# A minibinder against MEMO1: review of the interface

Target, Protein MEMO1 from Protostomia: MQLPYVAKVMERRRGAFTIVPIVVGSLSPAREAVYGRILAPYLLNPENLFVISSDFCHWGRRFQYTHYDQHKGAIWQSIQALDEEGMHAIERLSPADFTAYLDQYGNTICGRHPIGILLQMVESLRKGSSPSTQFNFKFIKYTQSEHCQSMNDSSVSYAAGSLLMR

Starting design, a 77-residue minibinder: QLLVMILPDGLFLAYAAKTDGKYVPVLMSSAYDNSEESKKKALEEFKKYMKEQGFSDKEIEKSMKISKEITDKLENN

Predicted complex (target, then binder):
Amino acid sequence: MQLPYVAKVMERRRGAFTIVPIVVGSLSPAREAVYGRILAPYLLNPENLFVISSDFCHWGRRFQYTHYDQHKGAIWQSIQALDEEGMHAIERLSPADFTAYLDQYGNTICGRHPIGILLQMVESLRKGSSPSTQFNFKFIKYTQSEHCQSMNDSSVSYAAGSLLMR
Amino acid sequence: QLLVMILPDGLFLAYAAKTDGKYVPVLMSSAYDNSEESKKKALEEFKKYMKEQGFSDKEIEKSMKISKEITDKLENN
């Protein structure tokens, strides 16, 4: 992270915006749905931008997660396929698909609950106040901190994506 | 219209600074566990980070007031 650059940019933008932190704990899918319904109206305010802070797979013995499907190739390729399956569930905007994916694989996505809330916010809008609105989520960047080749390696996956409304 | 971003940990401020200040960024993140102590610790770390980035005590207090209002609504339902 380039702290001196970030501080310089923020210095030029000081007073331009207010950041609102929302920290959540471990939530059931039912609680994620409650949070999603409550937050959905805030999403419709054009001045709000929701930012979910999450890495994707934390892989390796130090993270106690070493999922490996050898049919995918090298370990890092298995990690990428694992993450992409989760990313596709998110792009489908399906809370149920993402929950099922996490139940099946137990991927170490640190922001899984904020992401679940996001999916529930969209679900609430589609079924309630904005049934004709078209929502589109796309991931535009995926990377791994290292390409794991053996069980002695470790990595963290990073992805970036955005939700647009039409 | 852009509604939501998912970003790796630590990149939200660089992006927020590029948005011309038209947005109120609502940063959702996980606590380490579900305890009130862990959530409280995460919010204290957020306040320290914002102070390091040059936000005034008044700006941080405004952020925390709005955060509490929304969080109370979430937790009381």

The site was built around three target strands, V20–V24, N48–S54 and Y158–M165, with neighboring loops and helices. The binder's first strand paired with the latter two, and its second strand with the former two. Side chains from both reached a hydrophobic region around target F50 and I52, while the binder's second and third helices covered target I19–V23 and the helix bearing I38 and Y42.

All structures were predictions, and each gain, loss or tie in binding was computed rather than measured. Each design was made from, and compared with, the best so far, called the parent sequence.

## The second strand and the hydrophobic pocket

The first design carried M28R. Binder M28, on the second strand, had filled a pocket formed by target I22, F50, I52, P114 and I117, with its backbone paired to V51 and S53. The design was inferior by the score. R28 kept no stable contact, and the binder adopted a different pose. The likely cause was the cost of burying a charge among nonpolar side chains.

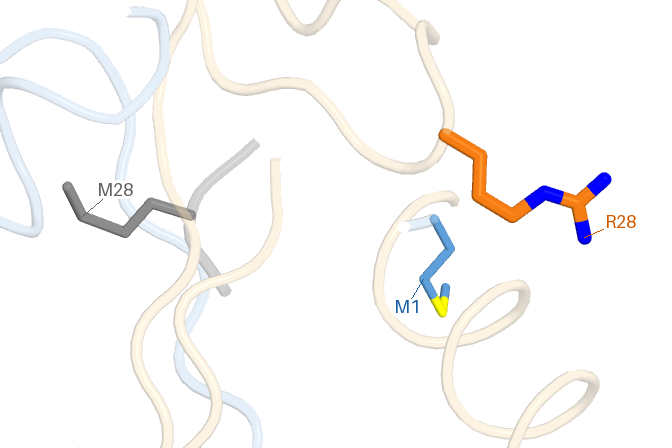
M28R near target M1, with the old binder overlaid on the new pose, the old side chain in gray, the new one in orange and target residues in blue. Only one of the repeated predictions is pictured each time, with dashes for its possible hydrogen bonds; the text goes by what most predictions agree on, which may be fewer bonds.

G21M and L27F were made together. Binder G21, in a loop, had only grazed target R13, A16 and F17, while L27 had paired with target V20 and I22 and rested against V51. By the score, this pair was inferior. M21 found no lasting partner, F27 lay against target P114 without the former backbone pairing, and the shifted pose cost the binder's first two residues some contacts. The larger ring may have displaced the strand, although the substitutions were not separated here.

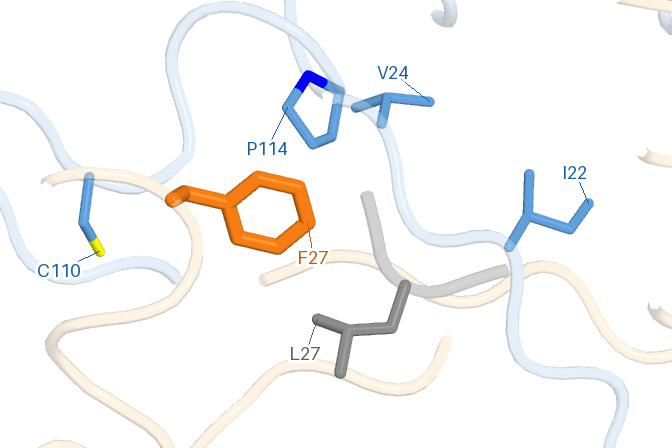
L27F with target I22, V24, C110 and P114, the old binder overlaid on the new pose.

## The two strands along target L43–S53

L3R changed a first-strand leucine that had touched target L43, F135, L163 and M165 and formed backbone hydrogen bonds with F50 and L163. The design was superior by the score and became the parent sequence. R3 kept the strand pairing, lay against target P46 and M165, and hydrogen-bonded to the backbone of target L43 and N45. Arginine probably suited this helix end because its aliphatic stem could cover nonpolar surface while its tip reached exposed carbonyls. Binder Q1 lost contact with target P46, and binder M28 with target I52.

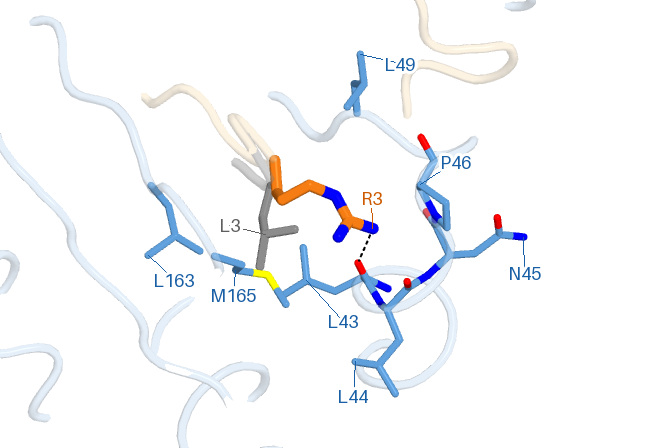
L3R among target L43, N45, P46, L163 and M165.

In the model of this parent sequence, the second strand sat about one residue out of its starting register, placing binder L27 in the hydrophobic pocket. V24R altered a residue of that strand that had paired with target T18 and V20 and touched I19. The score was essentially unchanged, and the substitution was not kept. R24 lay along target T18 and V20, paired with E47 and L49, and hydrogen-bonded to N48. This end of the strand seemed open enough to accept a charge.

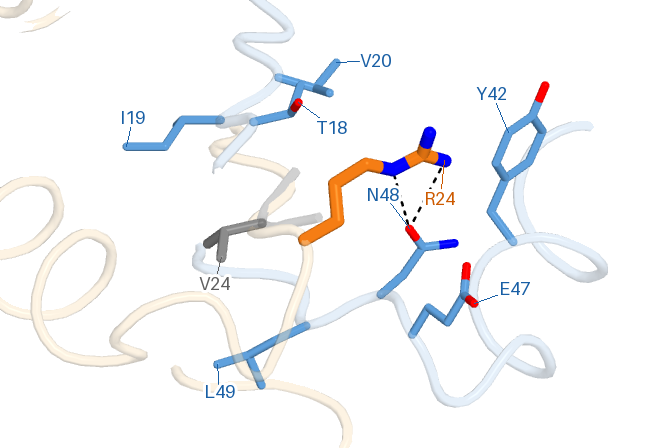
V24R with target T18, I19, V20, E47, N48 and L49.

L27F was next made alone. Binder L27 had been enclosed by target I22, F50, I52, P114 and I117, its backbone paired with V51 and S53. The result was inferior by the score. F27 sat outside the pocket, touching target V51 and pairing with V20 and I22. A rigid aromatic ring may have fitted the pocket less well than leucine in this register.

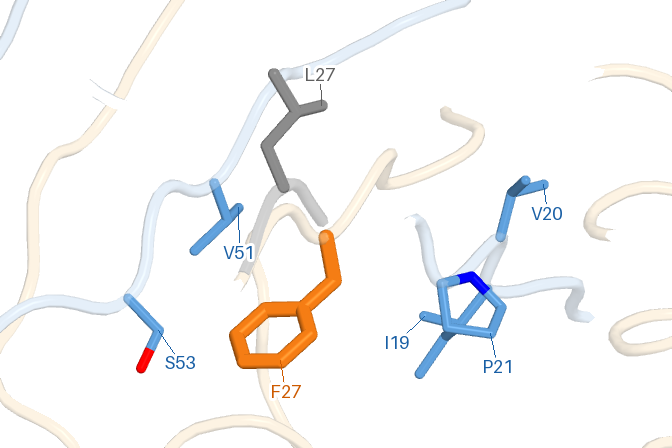
L27F near target V20, P21 and V51, with the old binder superposed on the new pose.

Another design combined R3Y with L27F, replacing both the arginine that had bonded to the backbone of target L43 and N45 and the leucine in the pocket. It was far inferior by the score. Y3 only brushed target L49, and F27 scarcely reached target V20 and I22. The pose shifted, bringing binder Y15 against target Y42 and N48 while the first strand lost contacts with target L118, L164 and M165. Since L27F alone had cost less, replacing R3 probably added to the damage.

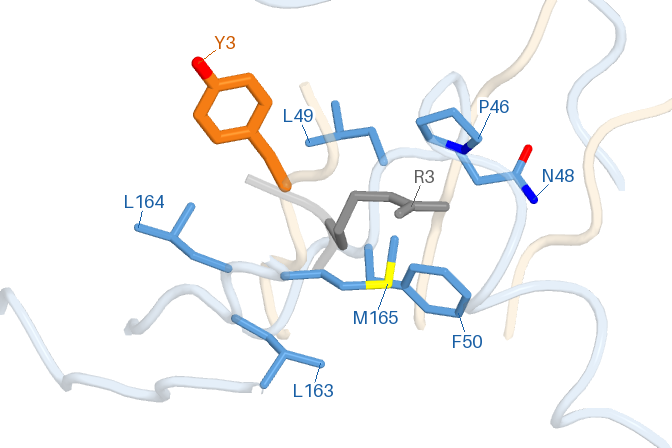
R3Y with target P46, L49, F50, L163 and M165.

## The strands and the loop and helix between them

P8A replaced the proline just beyond the first strand, which had rested against target Y158 and A159. This design proved inferior by the score. A8 retained only Y158, and binder I6 and D9 lost their packing with target F139 and D55, respectively. The proline ring probably both supplied contact surface and held the turn in a shape that positioned its neighbors.

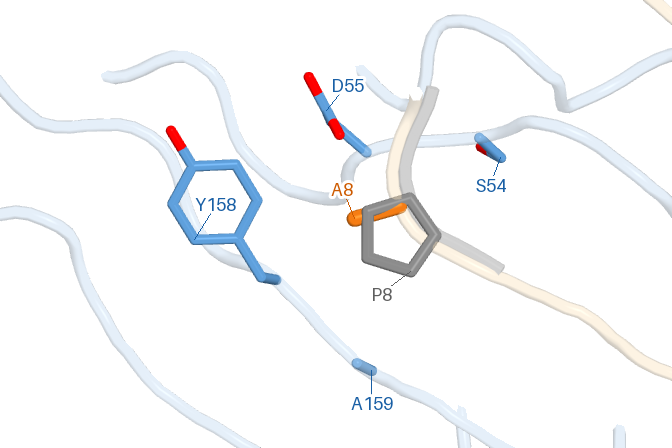
P8A beside target S54, D55, Y158 and A159.

V24R was then paired with P25G. Binder V24 had run alongside target T18–V20, and P25 had touched target N48 and F50 and paired with V51. The combination was inferior to the parent sequence by the score. R24 made much the same contacts as it had alone, while G25 made only backbone bonds, to target T18 and V20. Because V24R alone had been neutral, glycine was the likelier cause, perhaps through lost packing and added flexibility.

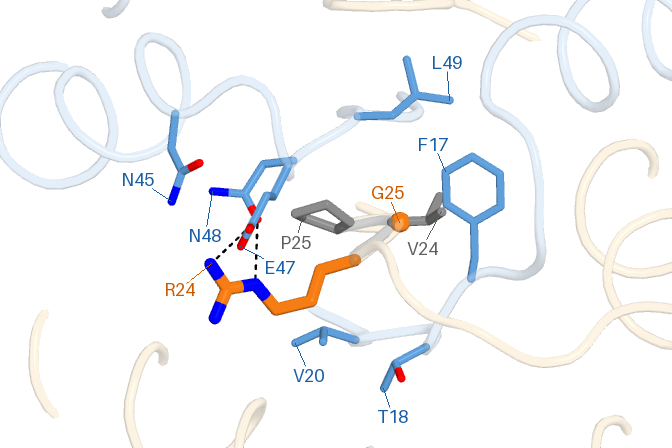
V24R and P25G with target T18, V20, E47, N48 and L49.

In the first helix, Y15I replaced a tyrosine that had no persistent contact with the target. The design was inferior by the score, even though I15 reached target V6 and binder L11 met target L3. Elsewhere, binder P8 lost target A159 and binder I70 lost target I22. The local contacts did not explain the result, though a β-branched residue may have suited the helix less well.

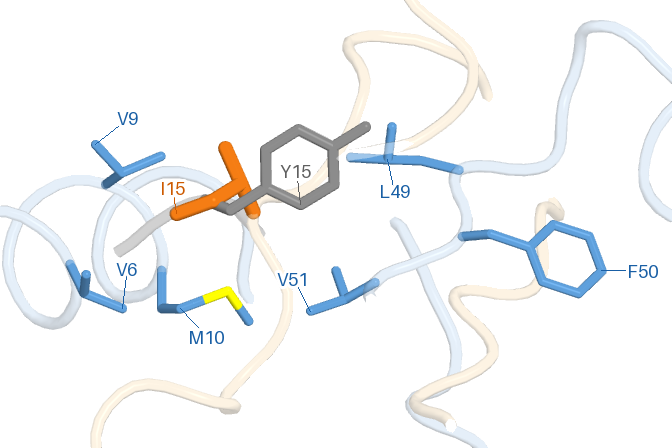
Y15I near target V6, V9, M10 and V51.

L27T put a small polar residue in place of the leucine that had occupied the pocket around target F50 and I52. By the score it was inferior. T27 made only backbone bonds, to target V20 and I22. Binder M28 gained contact with target I22, and binder D9 lost some of its hold on target S54 and D55. Threonine was probably too short and too polar to stand in for leucine.

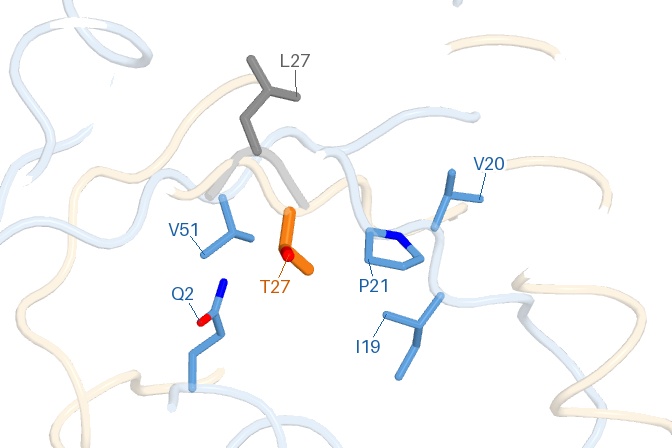
L27T near target I19, V20 and V51, the old binder laid over the new pose.

D9S and M28I came together. Binder D9 had hydrogen-bonded with target S53, S54 and D55, its charge close to the like charge of D55. Binder M28, outside the pocket in this parent sequence, had paired with target I22 and V24 and touched V23. The design was level with the parent sequence by the score and was not retained. S9 kept only a backbone bond to target D55, while I28 kept the pairing but lost V23. Relief of charge repulsion may have offset the lost contacts.

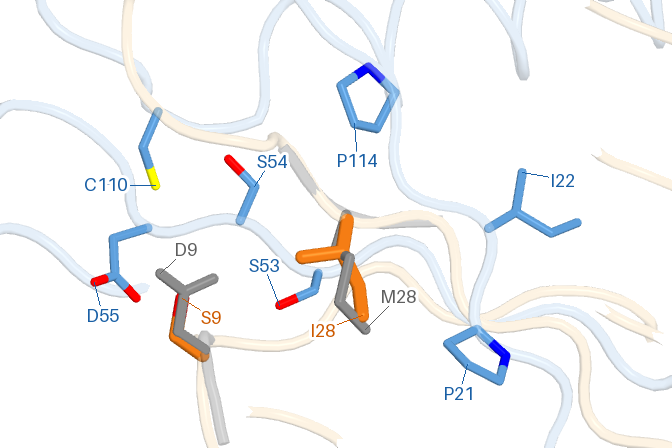
D9S and M28I with target I22, S53, S54 and D55.

A16G and L27V shortened two side chains: binder A16 had touched target F17 from the first helix, and L27 had filled the pocket. The outcome was inferior by the score. G16 had no stable contact, V27 only paired with the backbone of target V20 and I22, and binder M28 again reached I22. Valine may have been too small for the pocket, and glycine may have loosened the helix, but their shares could not be separated.

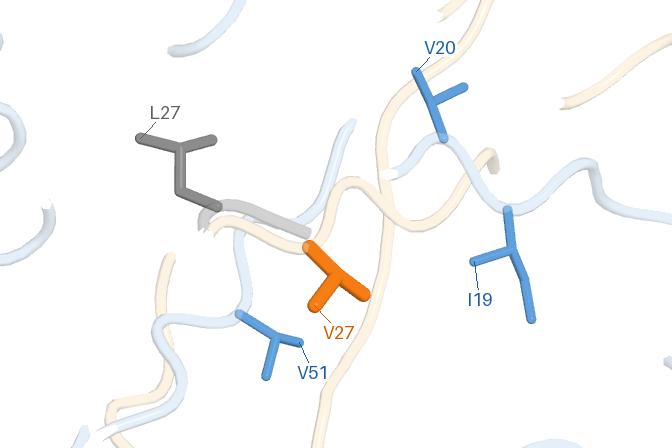
L27V with target I19, V20 and V51, the old binder superposed on the new pose.

M5Y and S30W placed an aromatic residue on each strand. Binder M5 had paired with target F50 and I52 and touched G161 and S162, while S30 had paired with target V24. This design was inferior by the score. Y5 preserved its pairing and lay against target L49 and S162, whereas W30 lost its backbone bond and merely skimmed target V23 and V24. That pattern suggested poor accommodation of tryptophan, though neither substitution was tested alone.

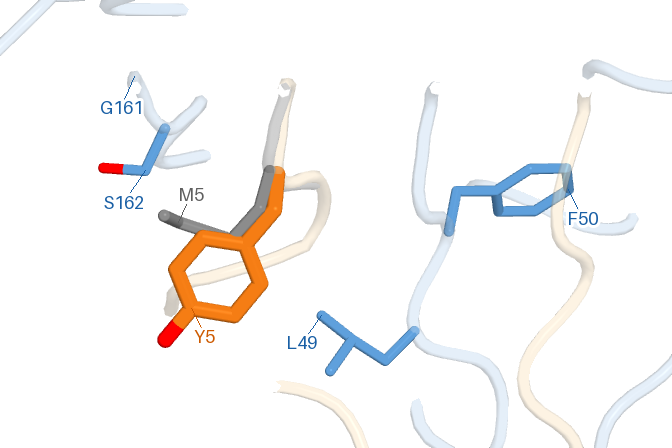
M5Y among target L49, F50, G161 and S162.

## The helices and adjoining strand positions

R3V was combined with I66P. Binder R3 had bonded to the backbone of target L43 and N45, and I66, in the third helix, had touched target V20. The design was far inferior by the score. It could not be placed reliably on the target, so no new contacts could be read. Valine could not have reproduced arginine's side-chain bonds, and proline probably disrupted the helix; either or both may have been responsible.

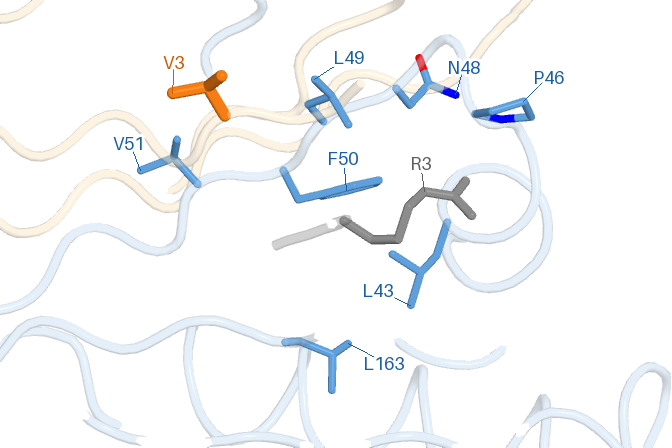
R3V near target L43, P46, F50 and L163, with the variant overlaid on the parent sequence's pose.

F12A and V26I followed. Binder F12, in the first helix, had touched target I19 and V51, and V26 had paired with target V20 and I22 while also touching V51. Superior by the score, this design became the parent sequence, carrying both substitutions along with L3R. A12 lay against target S53. I26 contacted target I22, Y42, N48 and F50 and paired with L49 and V51, so the strand was back in its starting register, with binder M28 in the pocket. Binder D20 gained contacts along target F17–I19, although R3 lost its bond to target N45. Isoleucine may have filled its nonpolar surroundings more fully while alanine let the helix settle, but the gain could be credited only to the pair.

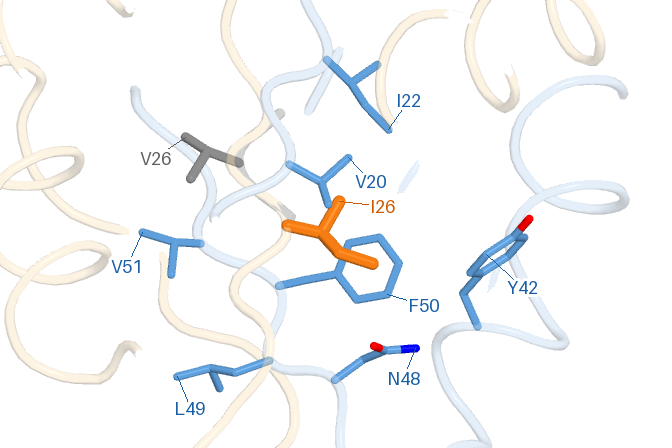
V26I among target I22, Y42, N48, L49, F50 and V51.

In the second helix, F46I replaced a ring that had covered target I19 and P21. The score stayed about the same, and F46 was retained. I46 touched only P21. Target I19 gained binder A16 as a neighbor and lost D20, and binder F55 lost target F17. This patch seemed able to repack around a smaller hydrophobic residue.

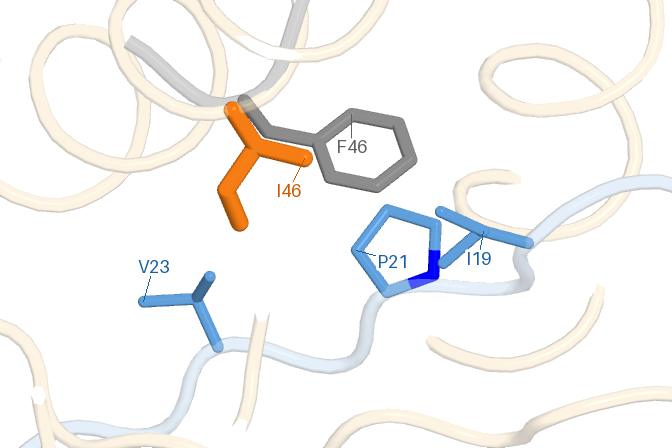
F46I beside target I19, P21 and V23.

## The first strand and the target's C-terminal strand

Q1L changed the binder's first residue, whose only contact had been backbone pairing with target M165. The design was comparable by the score and was not carried forward. L1 paired in the same way, while binder R3 gained bonds to the backbone of target N45 and N48 and lost its packing with target L43. The side chain at position 1 probably mattered little because the main chain made the contact.

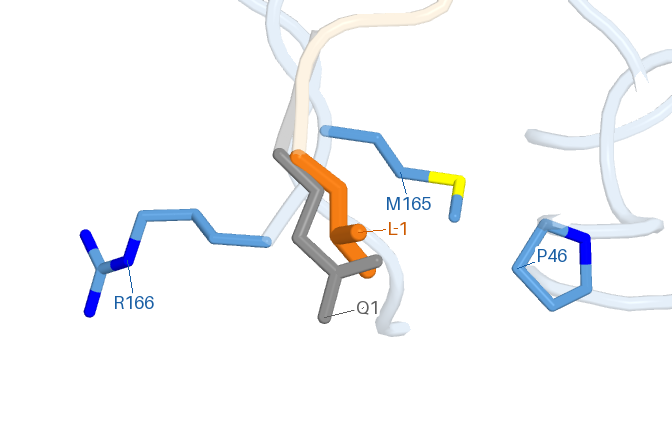
Q1L near target P46, M165 and R166.

M5K replaced a methionine that had paired with target F50 and I52 and touched S162. It was neither superior nor inferior by the score, so the parent sequence stood. K5 kept the pairing and hydrogen-bonded to target S162, while binder T19 and D20 lost some contacts. Lysine was probably tolerated because it faced away from the hydrophobic pocket and had a polar partner.

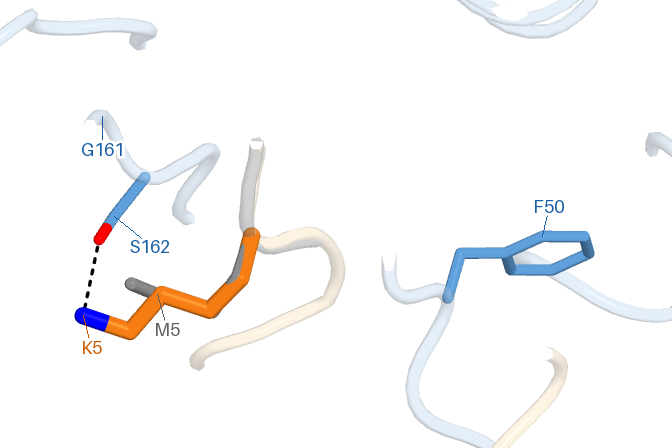
M5K with target F50, G161 and S162.

## The interface as a whole

The best design carried L3R, F12A and V26I. It was far superior to the starting design by the score, and its interface was predicted with confidence.

Its sequence: QLRVMILPDGLALAYAAKTDGKYVPILMSSAYDNSEESKKKALEEFKKYMKEQGFSDKEIEKSMKISKEITDKLENN

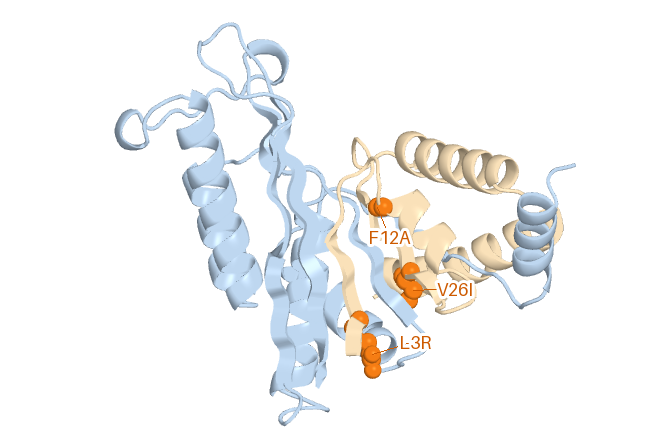
The whole final complex, with the target in pale blue, the binder in pale orange and the side chains changed by L3R, F12A and V26I as orange spheres.

The predictions favored two binder strands paired with the target's backbone, with aliphatic side chains facing the region around target F50 and I52. Binder V4, I6, I26 and M28 supplied that surface, and helical residues such as L43, I70 and L74 covered the flank, though most of these were never varied. Arginine was favored at binder position 3, within reach of the target's backbone carbonyls, as were proline at 8, tyrosine at 15, leucine at 27, probably proline at 25, and A12 together with I26. Binder positions 1, 5, 24 and 46 accepted leucine, lysine, arginine and isoleucine, respectively, with no predicted gain, as did the pairing of S9 with I28.

The predictions disfavored a charge in the hydrophobic pocket and every design that replaced L27, whether with a larger or a smaller residue. Designs with glycine at 16, tryptophan at 30, proline at 66, or tyrosine or valine at 3 also fared poorly, although each carried a second substitution. Because the second strand changed register between models, the preference is best read in terms of the site: a flexible nonpolar side chain in the pocket, intact backbone pairing on both sides, and charged groups at the edges where they could find polar partners.